Q: The target is a DUF397 domain-containing protein from Streptomycetaceae: MADETKMNTLKALLAADLSEARWTKSDFSGGSPNDCLEVTAVEGLGYVLRHSVLTEHRIPLTTSEYEAYVKGVQAGQPGLMPNL

The starting binder is a nanobody, numbered sequentially along its chain: DVQLVESGGGLVQPGGSLRLSCAASGFTDGIFNWGWFRQAPGKEREFIGAIVIRHDRTFYAVSVKGRFTISRDNSKNTLYLQMNSLRPEDTAVYYCAALAMDPENGKPTWYWGQGTLVTVSS

This is the structural model for those sequences.
């Protein structure tokens, strides 16, 4: 049986009850609501990103998608880094 | 060949309970996440919950939290879904699903059973 593995993984990430999840934010956020991108891992599936104030707005990412994003930021990739 | 075979579906009244079973075979490299999805008529497939095999930890969709419980019997290689406090909106075809490595491409892939119908109506 063929399936859309990525799509079903993203659906599971969005549907999961994350009310008890441990959300991580950057140490540079300083507790300000304005600076808080939060992330939590869902083992075996990937990650969910949210805004610390608008917590209902979530972005699901597979493990490989999140890792690629982190690598791009670590490398200083244009477009991922702040500019004007 | 990998295979998942569900059983235990049927007709049940609102407030009732039902237990689904899923027998697995052929997953020689193991299963990462083993769980359940469902699909109601005219709706997209919906995640219900899964067990993370490595840590024996379950997680559930918000829609079923507190009413459904996933467990397994390793000696029978069988996953269970205990459904309590059933509601008409739980009516769906329930699919057992296993996230496991596809040996041909080396990527995690969801494998599916045939589905078992659960109807909740008075």
């Amino acid at each position: 049986m063929a399936d859309e593995t990525k799509m079903n993984t993203l659906k599971a990430l969005l549907a999961a009850d994350l009310s008890e999840a441990r959300w991580t934010k950057s140490d540079f956020s300083g507790g300000s609501p304005n600076d808080c991108l939060e992330v939590t891992a869902v083992e075996g599936l990937g990650y969910v990103l949210r805004h610390s104030v608008l917590t209902e707005h979530r972005i699901p990412l597979t493990t490989s998608e999140y890792e690629a994003y982190v690598k791009g930021v670590q490398a200083g990739q244009p477009g991922l880094m702040p500019n004007l | 060949d990998v295979q998942l075979v569900e059983s235990g579906g049927g007709l049940v009244q609102p407030g009732g309970s039902l237990r689904l079973s899923c027998a697995a075979s052929g997953f020689t490299d193991g299963i990462f996440n083993w769980g359940w999805f469902r699909q109601a008529p005219g709706k997209e497939r919906e995640f219900i919950g899964a067990i993370v095999i490595r840590h024996d930890r379950t997680f559930y969709a918000v829609s079923v939290k507190g009413r459904f419980t996933i467990s397994r019997d390793n000696s029978k290689n069988t996953l269970y879904l205990q459904m309590n406090s059933l509601r008409p909106e739980d009516t769906a075809v329930y699919y057992c699903a296993a996230l496991a490595m596809d040996p041909e491409n080396g990527k995690p892939t969801w494998y599916w059973g045939q589905g078992t119908l659960v109807t909740v109506s008075s």

A: All structures and binding effects discussed here are computed predictions, not experimental findings.

Q: If the binder's p.Asn33Tyr variant were made, would it lose grip on the target?

A: Yes, its predicted grip loosens sharply. Asn33, in CDR1, hydrogen-bonds to the backbone of target Glu43 and rests against Gly44 in the same loop. With tyrosine, no reliable bound arrangement emerges. The ring may be too large for a spot so close to the target's backbone.

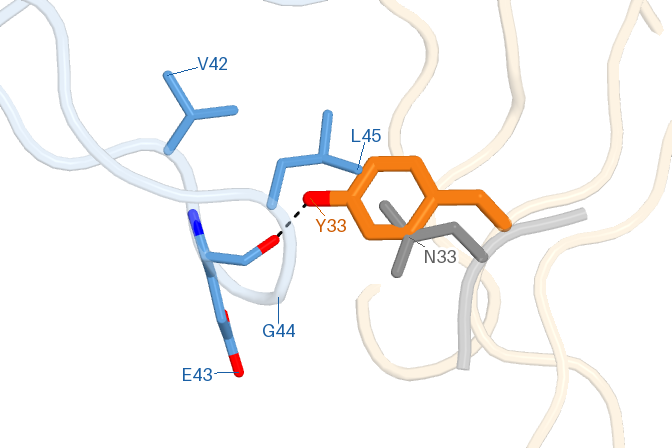
The binder's p.Asn33Tyr substitution beside target Val42, Glu43, Gly44 and Leu45, with the old side chain gray, the new one orange and target residues blue. Throughout, dashed lines are the polar contacts of just the one model drawn; the text goes by what most predictions agree on, which may be fewer bonds.

Q: Is it true that p.Trp110Arg binds more poorly than the starting design?

A: Yes, far more poorly in the prediction. Trp110, in CDR3, lies against target Thr5, hydrogen-bonds to it through the backbone, and makes another hydrogen bond to Thr9 on the same helix. The arginine variant cannot be placed with confidence. A flexible, charged chain is probably a poor stand-in for the broad indole ring.

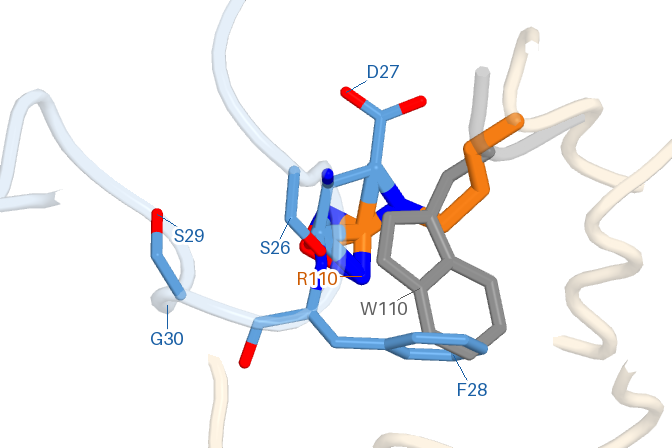
The p.Trp110Arg site, with the old binder laid onto the new pose and target Ser26 through Gly30 drawn.

Q: Does p.Trp110Tyr tend to improve or spoil binding?

A: It is predicted to spoil it badly. Tyrosine offers both an aromatic ring and a hydrogen-bonding group, yet the pose is again uncertain. This suggests that the contacts with target Thr5 and Thr9 depend on tryptophan's particular size and shape.

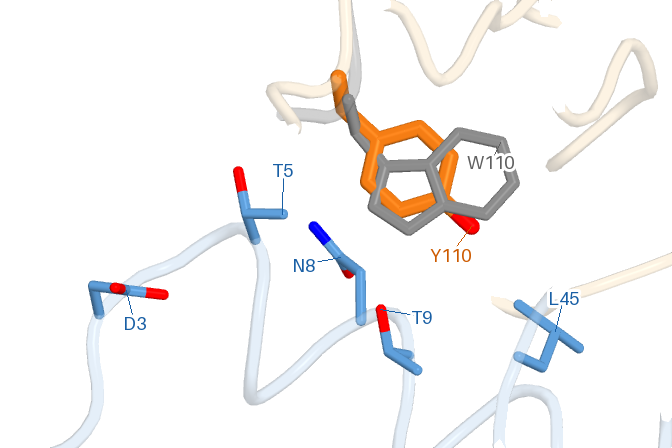
The p.Trp110Tyr site with target Asp3, Thr5, Asn8, Thr9 and Leu45.

Q: Is p.Leu99Ile worse at binding than the starting design?

A: Yes, it is modelled as much worse. Leu99, in CDR3, only grazes target Thr5, Gly44 and Leu45, but the isoleucine variant has no dependable pose. Such light contacts do not explain the loss; branching nearer the backbone might disturb the shape of CDR3.

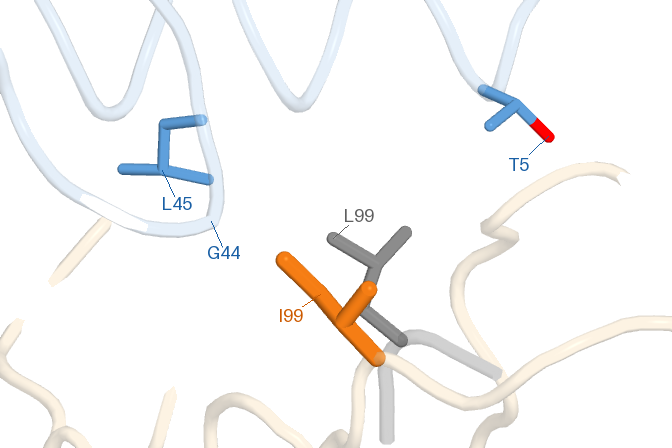
The p.Leu99Ile site with target Thr5, Gly44 and Leu45.

Q: What does p.Trp110Thr do to affinity?

A: It greatly reduces predicted affinity, and leaves the binder's placement in doubt. Threonine is presumably too short to cover the target helix at Thr5 and Thr9. Charged, aromatic and small polar replacements all fall well short of tryptophan.

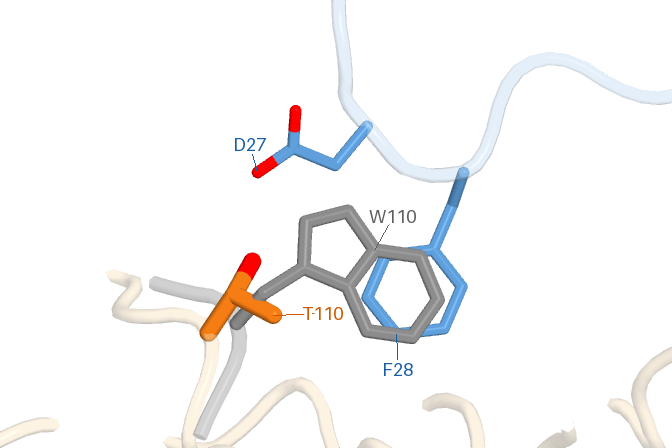
The p.Trp110Thr site, with the old binder superposed on the new pose and target Asp27 and Phe28 drawn.

Q: And p.Arg54Thr: good idea or bad idea for binding?

A: Neither, really, as computed binding holds steady. Arg54, in CDR2, just brushes target Glu43, and threonine makes no lasting contact, so there seems little to lose. The starting design remains the current lead.

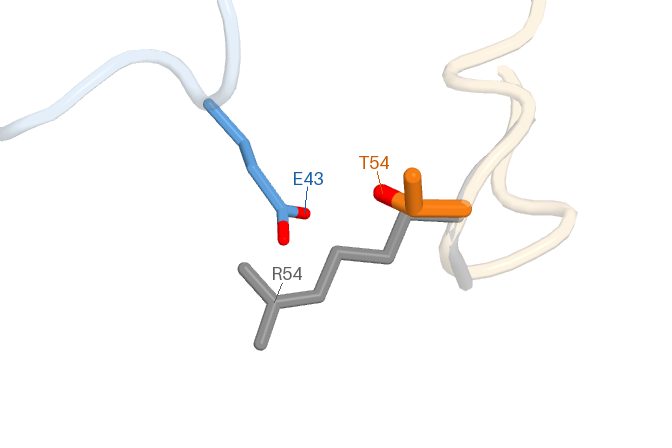
The p.Arg54Thr site with target Glu43.

Q: Would p.Asn33Ser loosen the binder's grip?

A: Yes, the expected grip is far weaker, and no convincing complex forms. Serine is polar but shorter than asparagine, so it may neither reach the backbone of target Glu43 nor fill the space beside Gly44.

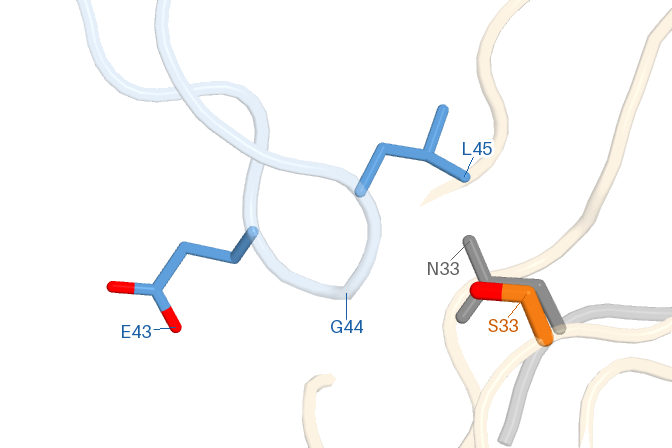
The p.Asn33Ser site with target Glu43, Gly44 and Leu45.

Q: Is it true that p.Val52Leu binds more poorly than the current lead?

A: Yes, by a wide predicted margin. Val52, in CDR2, sits against target Glu43, whereas the leucine variant finds no trustworthy pose. A larger hydrophobic group could crowd this charged part of the loop.

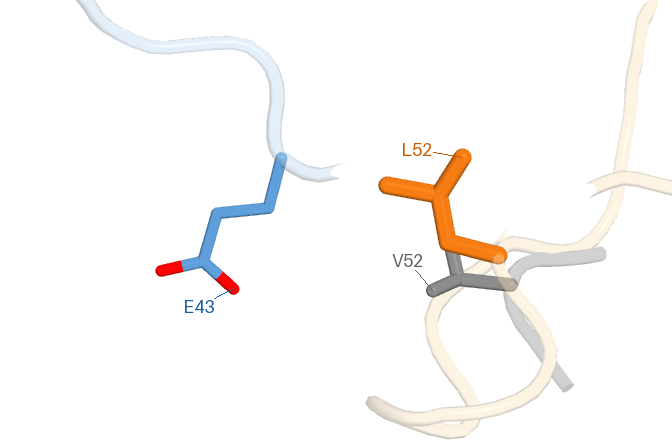
The p.Val52Leu site with target Glu43.

Q: Does p.Phe32Ile tend to improve or spoil binding?

A: It improves modelled binding. Phe32, in CDR1, has no consistent contact with the target, while isoleucine settles against target Gly44. Glycine leaves its backbone exposed, and a compact aliphatic side chain may fit there more readily than a rigid ring. This variant becomes the current lead.

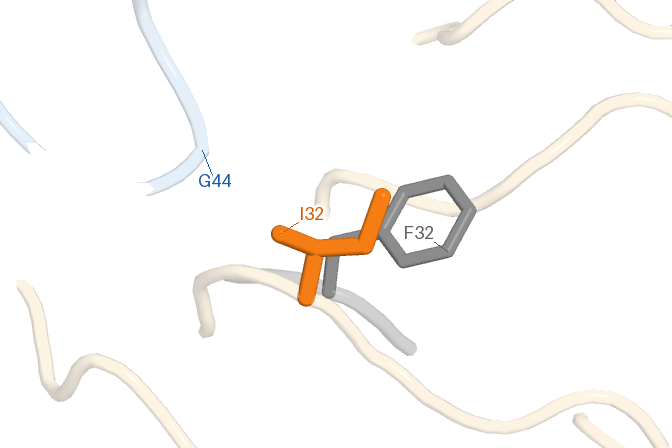
The p.Phe32Ile site with target Gly44.

Q: With Ile32 carried forward, is p.Asn33Val worse than the current lead?

A: No, it is predicted to be about equivalent. The hydrogen bond from Asn33 to the backbone of target Glu43 gives way to packing against target Gly44 and Leu45, apparently an even trade. Valine is closer to asparagine in size than tyrosine or serine is, which may matter, although those rounds have Phe32 next door. The lead keeps Asn33.

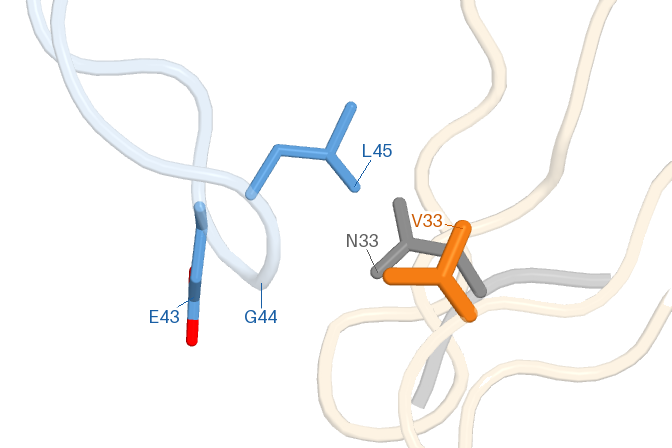
The p.Asn33Val site with target Glu43, Gly44 and Leu45.

Q: What does p.Ile32Met + p.Phe59Tyr do to affinity?

A: It lowers computed affinity steeply. In the current lead, Ile32 touches target Gly44, and Phe59 in CDR2 covers a hydrophobic patch of target Ala16, Val42 and Leu45. The double variant has no reliable pose. Methionine's flexibility or tyrosine's hydroxyl on a nonpolar surface could be responsible, but this round cannot separate them.

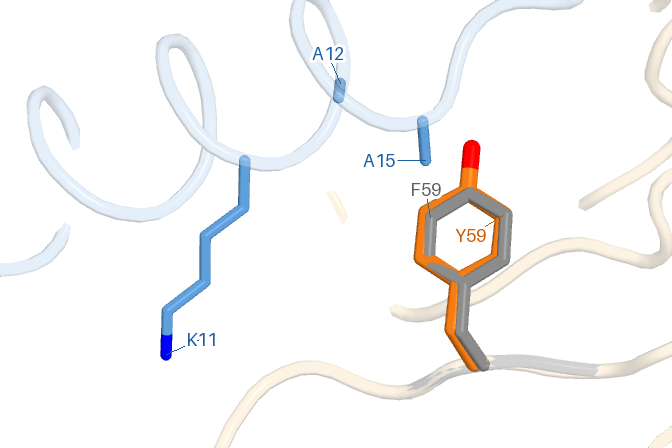
The p.Phe59Tyr site, with the old binder overlaid on the new pose and target Lys11, Ala12 and Ala15 drawn.

Q: How about p.Ile32His: good idea or bad idea for binding?

A: A bad one by the prediction, since binding drops. Histidine gives up isoleucine's contact with target Gly44 and gains no steady replacement. Like phenylalanine, it carries a flat ring, which seems less suited to this spot.

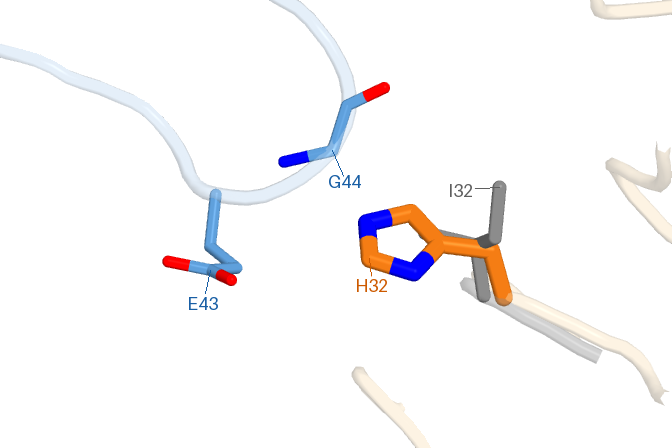
The p.Ile32His site with target Glu43 and Gly44.

Q: Would the p.Arg54Lys + p.Phe59Ala variant lose grip?

A: Yes, its modelled grip loosens. In the current lead Arg54 forms a salt bridge with target Glu43, which lysine hardly reaches. Ala59 loses the ring's contacts with target Ala16, Val42 and Leu45, though binder Asn33 picks up packing against target Gly44. Uncovering the hydrophobic patch is a plausible cost, but either substitution could contribute.

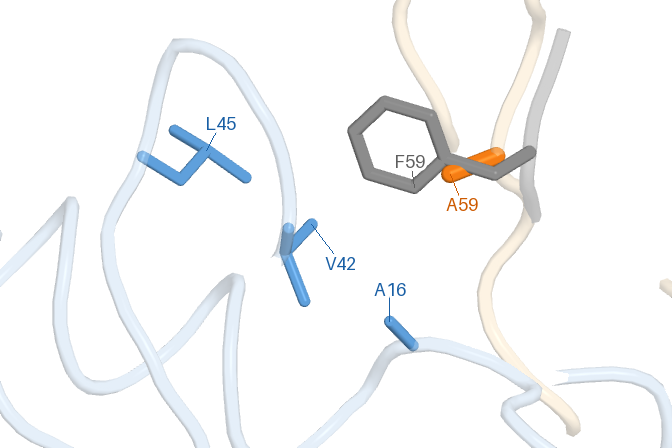
The p.Phe59Ala site with target Ala16, Val42 and Leu45.

Q: Is it true that p.Val52Asn + p.Arg54Lys binds more poorly than the current lead?

A: No, it is predicted to bind more strongly. Asn52 keeps valine's packing against target Glu43 and adds a hydrogen bond to that residue's backbone. Lys54 loses the salt bridge and has no stable contact. An amide suits exposed loop backbone, so the new bond may outweigh the loss, but the result belongs to the pair. Both join Ile32 in the current lead.

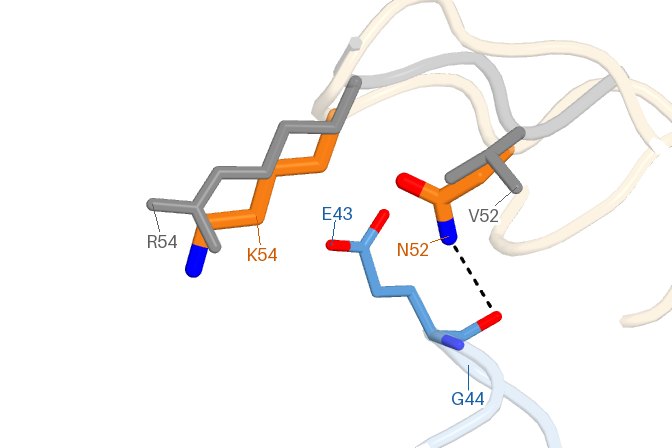
The p.Val52Asn + p.Arg54Lys sites with target Glu43 and Gly44.

Q: Does p.Asn52Ile tend to improve or spoil binding?

A: It spoils expected binding severely. Isoleucine cannot make asparagine's hydrogen bond and only skims target Glu43. Binder Asn33 and Trp110 also lose contact with target Leu45. Binder Lys54 gains a salt bridge to target Glu43, and binder Phe59 reaches target Ala16, evidently without compensating. Together with the leucine result, this argues for a small polar side chain over a bulky hydrophobic one at position 52.

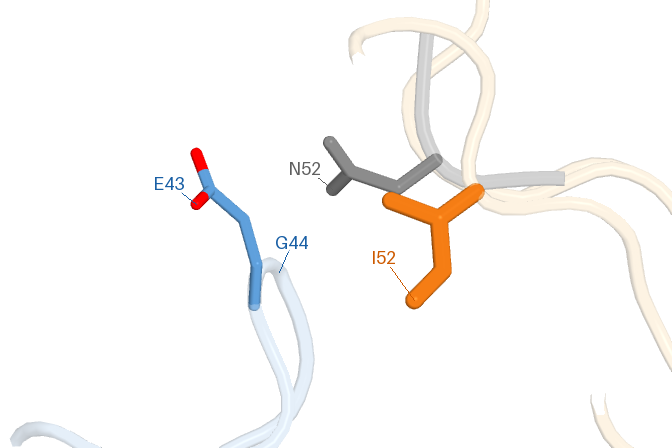
The p.Asn52Ile site with target Glu43 and Gly44.

Q: Is p.Phe59Ile worse at binding than the current lead?

A: No, it is computed to be better. Here Phe59 contacts target Val42 and Leu45, whereas isoleucine lies against target Ala16 and Val42. Binder Asn33 also gains packing against target Gly44. A smaller branched side chain may keep the patch covered while letting the neighbouring loop sit more snugly. Ile59 is carried forward.

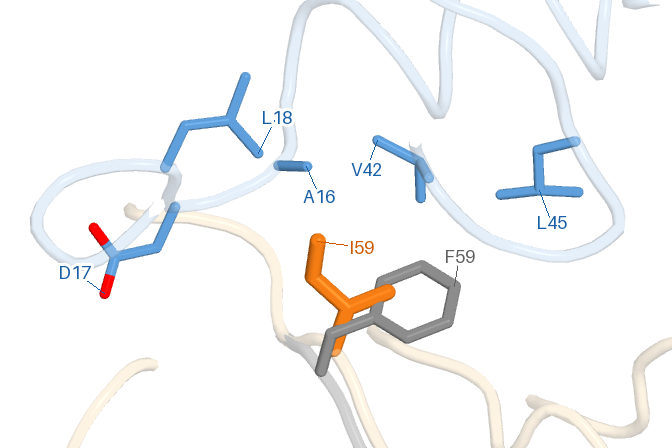
The p.Phe59Ile site with target Ala16, Asp17, Leu18, Val42 and Leu45.

Q: What does p.Ile59Val do to affinity?

A: It leaves predicted affinity about the same. Valine, one carbon smaller, still touches target Ala16 but no longer Val42, suggesting that the second contact is dispensable here. The current lead keeps Ile59.

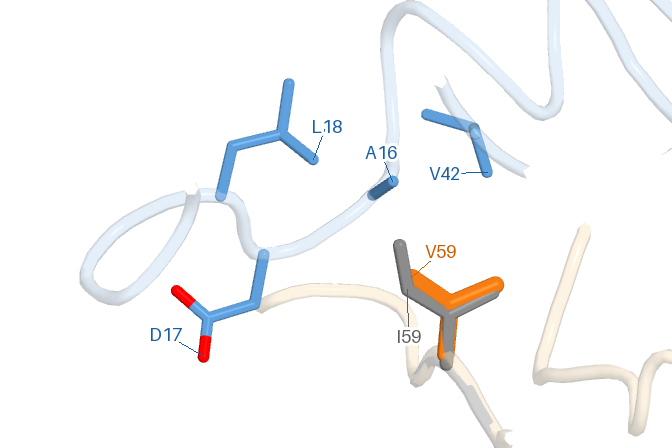
The p.Ile59Val site with target Ala16, Asp17, Leu18 and Val42.

Q: Which design ranks best overall?

A: The one carrying p.Phe32Ile + p.Val52Asn + p.Arg54Lys + p.Phe59Ile. It is predicted to bind far better than the start, with a confidently modelled interface. Its sequence is: DVQLVESGGGLVQPGGSLRLSCAASGFTDGIINWGWFRQAPGKEREFIGAINIKHDRTIYAVSVKGRFTISRDNSKNTLYLQMNSLRPEDTAVYYCAALAMDPENGKPTWYWGQGTLVTVSS

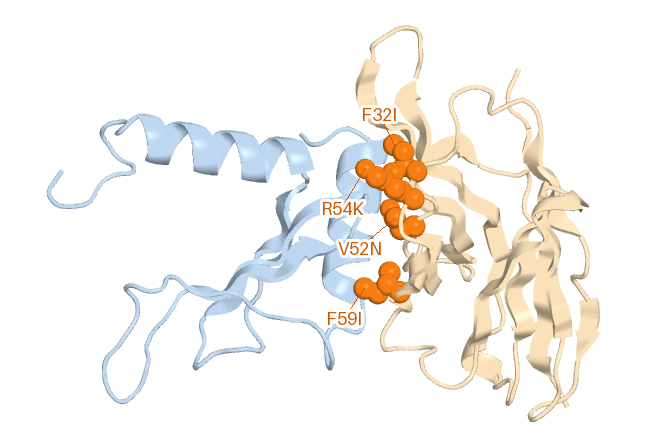
The whole final complex, with the target pale blue, the binder pale orange and the side chains that differ from the start as orange spheres.

Q: What does this target want from a binder?

A: The predictions favor compact side chains around the target's Glu43 and Gly44 loop. On the binder, that means isoleucine at 32 for packing and asparagine at 33 and 52 for hydrogen bonds to the loop backbone, with valine a comparable option at 33. In the best design, binder His55 rests against target Glu43 and binder Arg57 forms a salt bridge with it, while position 54 seems to need no contact. For the hydrophobic patch at target Ala16 and Val42, the predictions favor isoleucine or valine at binder position 59. In CDR3, they favor keeping Leu99 as well as Trp110, which spans target Thr5, Thr9 and Leu45.

The framework supplies the rest of the modelled interface, though no round tests it. Binder Phe37 and Trp112 meet target Asn8, binder Phe47 covers target Ala12 and Ala15, and binder Ala61 also touches that Ala15. Binder Tyr60 and Val62 make backbone hydrogen bonds with target Asp17 and Ala15 respectively, and binder Glu44 and Lys65 form salt bridges with target Lys11 and Asp17.

The predictions disfavor rings at binder position 32, tyrosine or serine at 33, leucine or isoleucine at 52, isoleucine at 99, and every tested replacement of Trp110. Methionine at 32 and tyrosine or alanine at 59 also warrant caution, although each appears only alongside another substitution.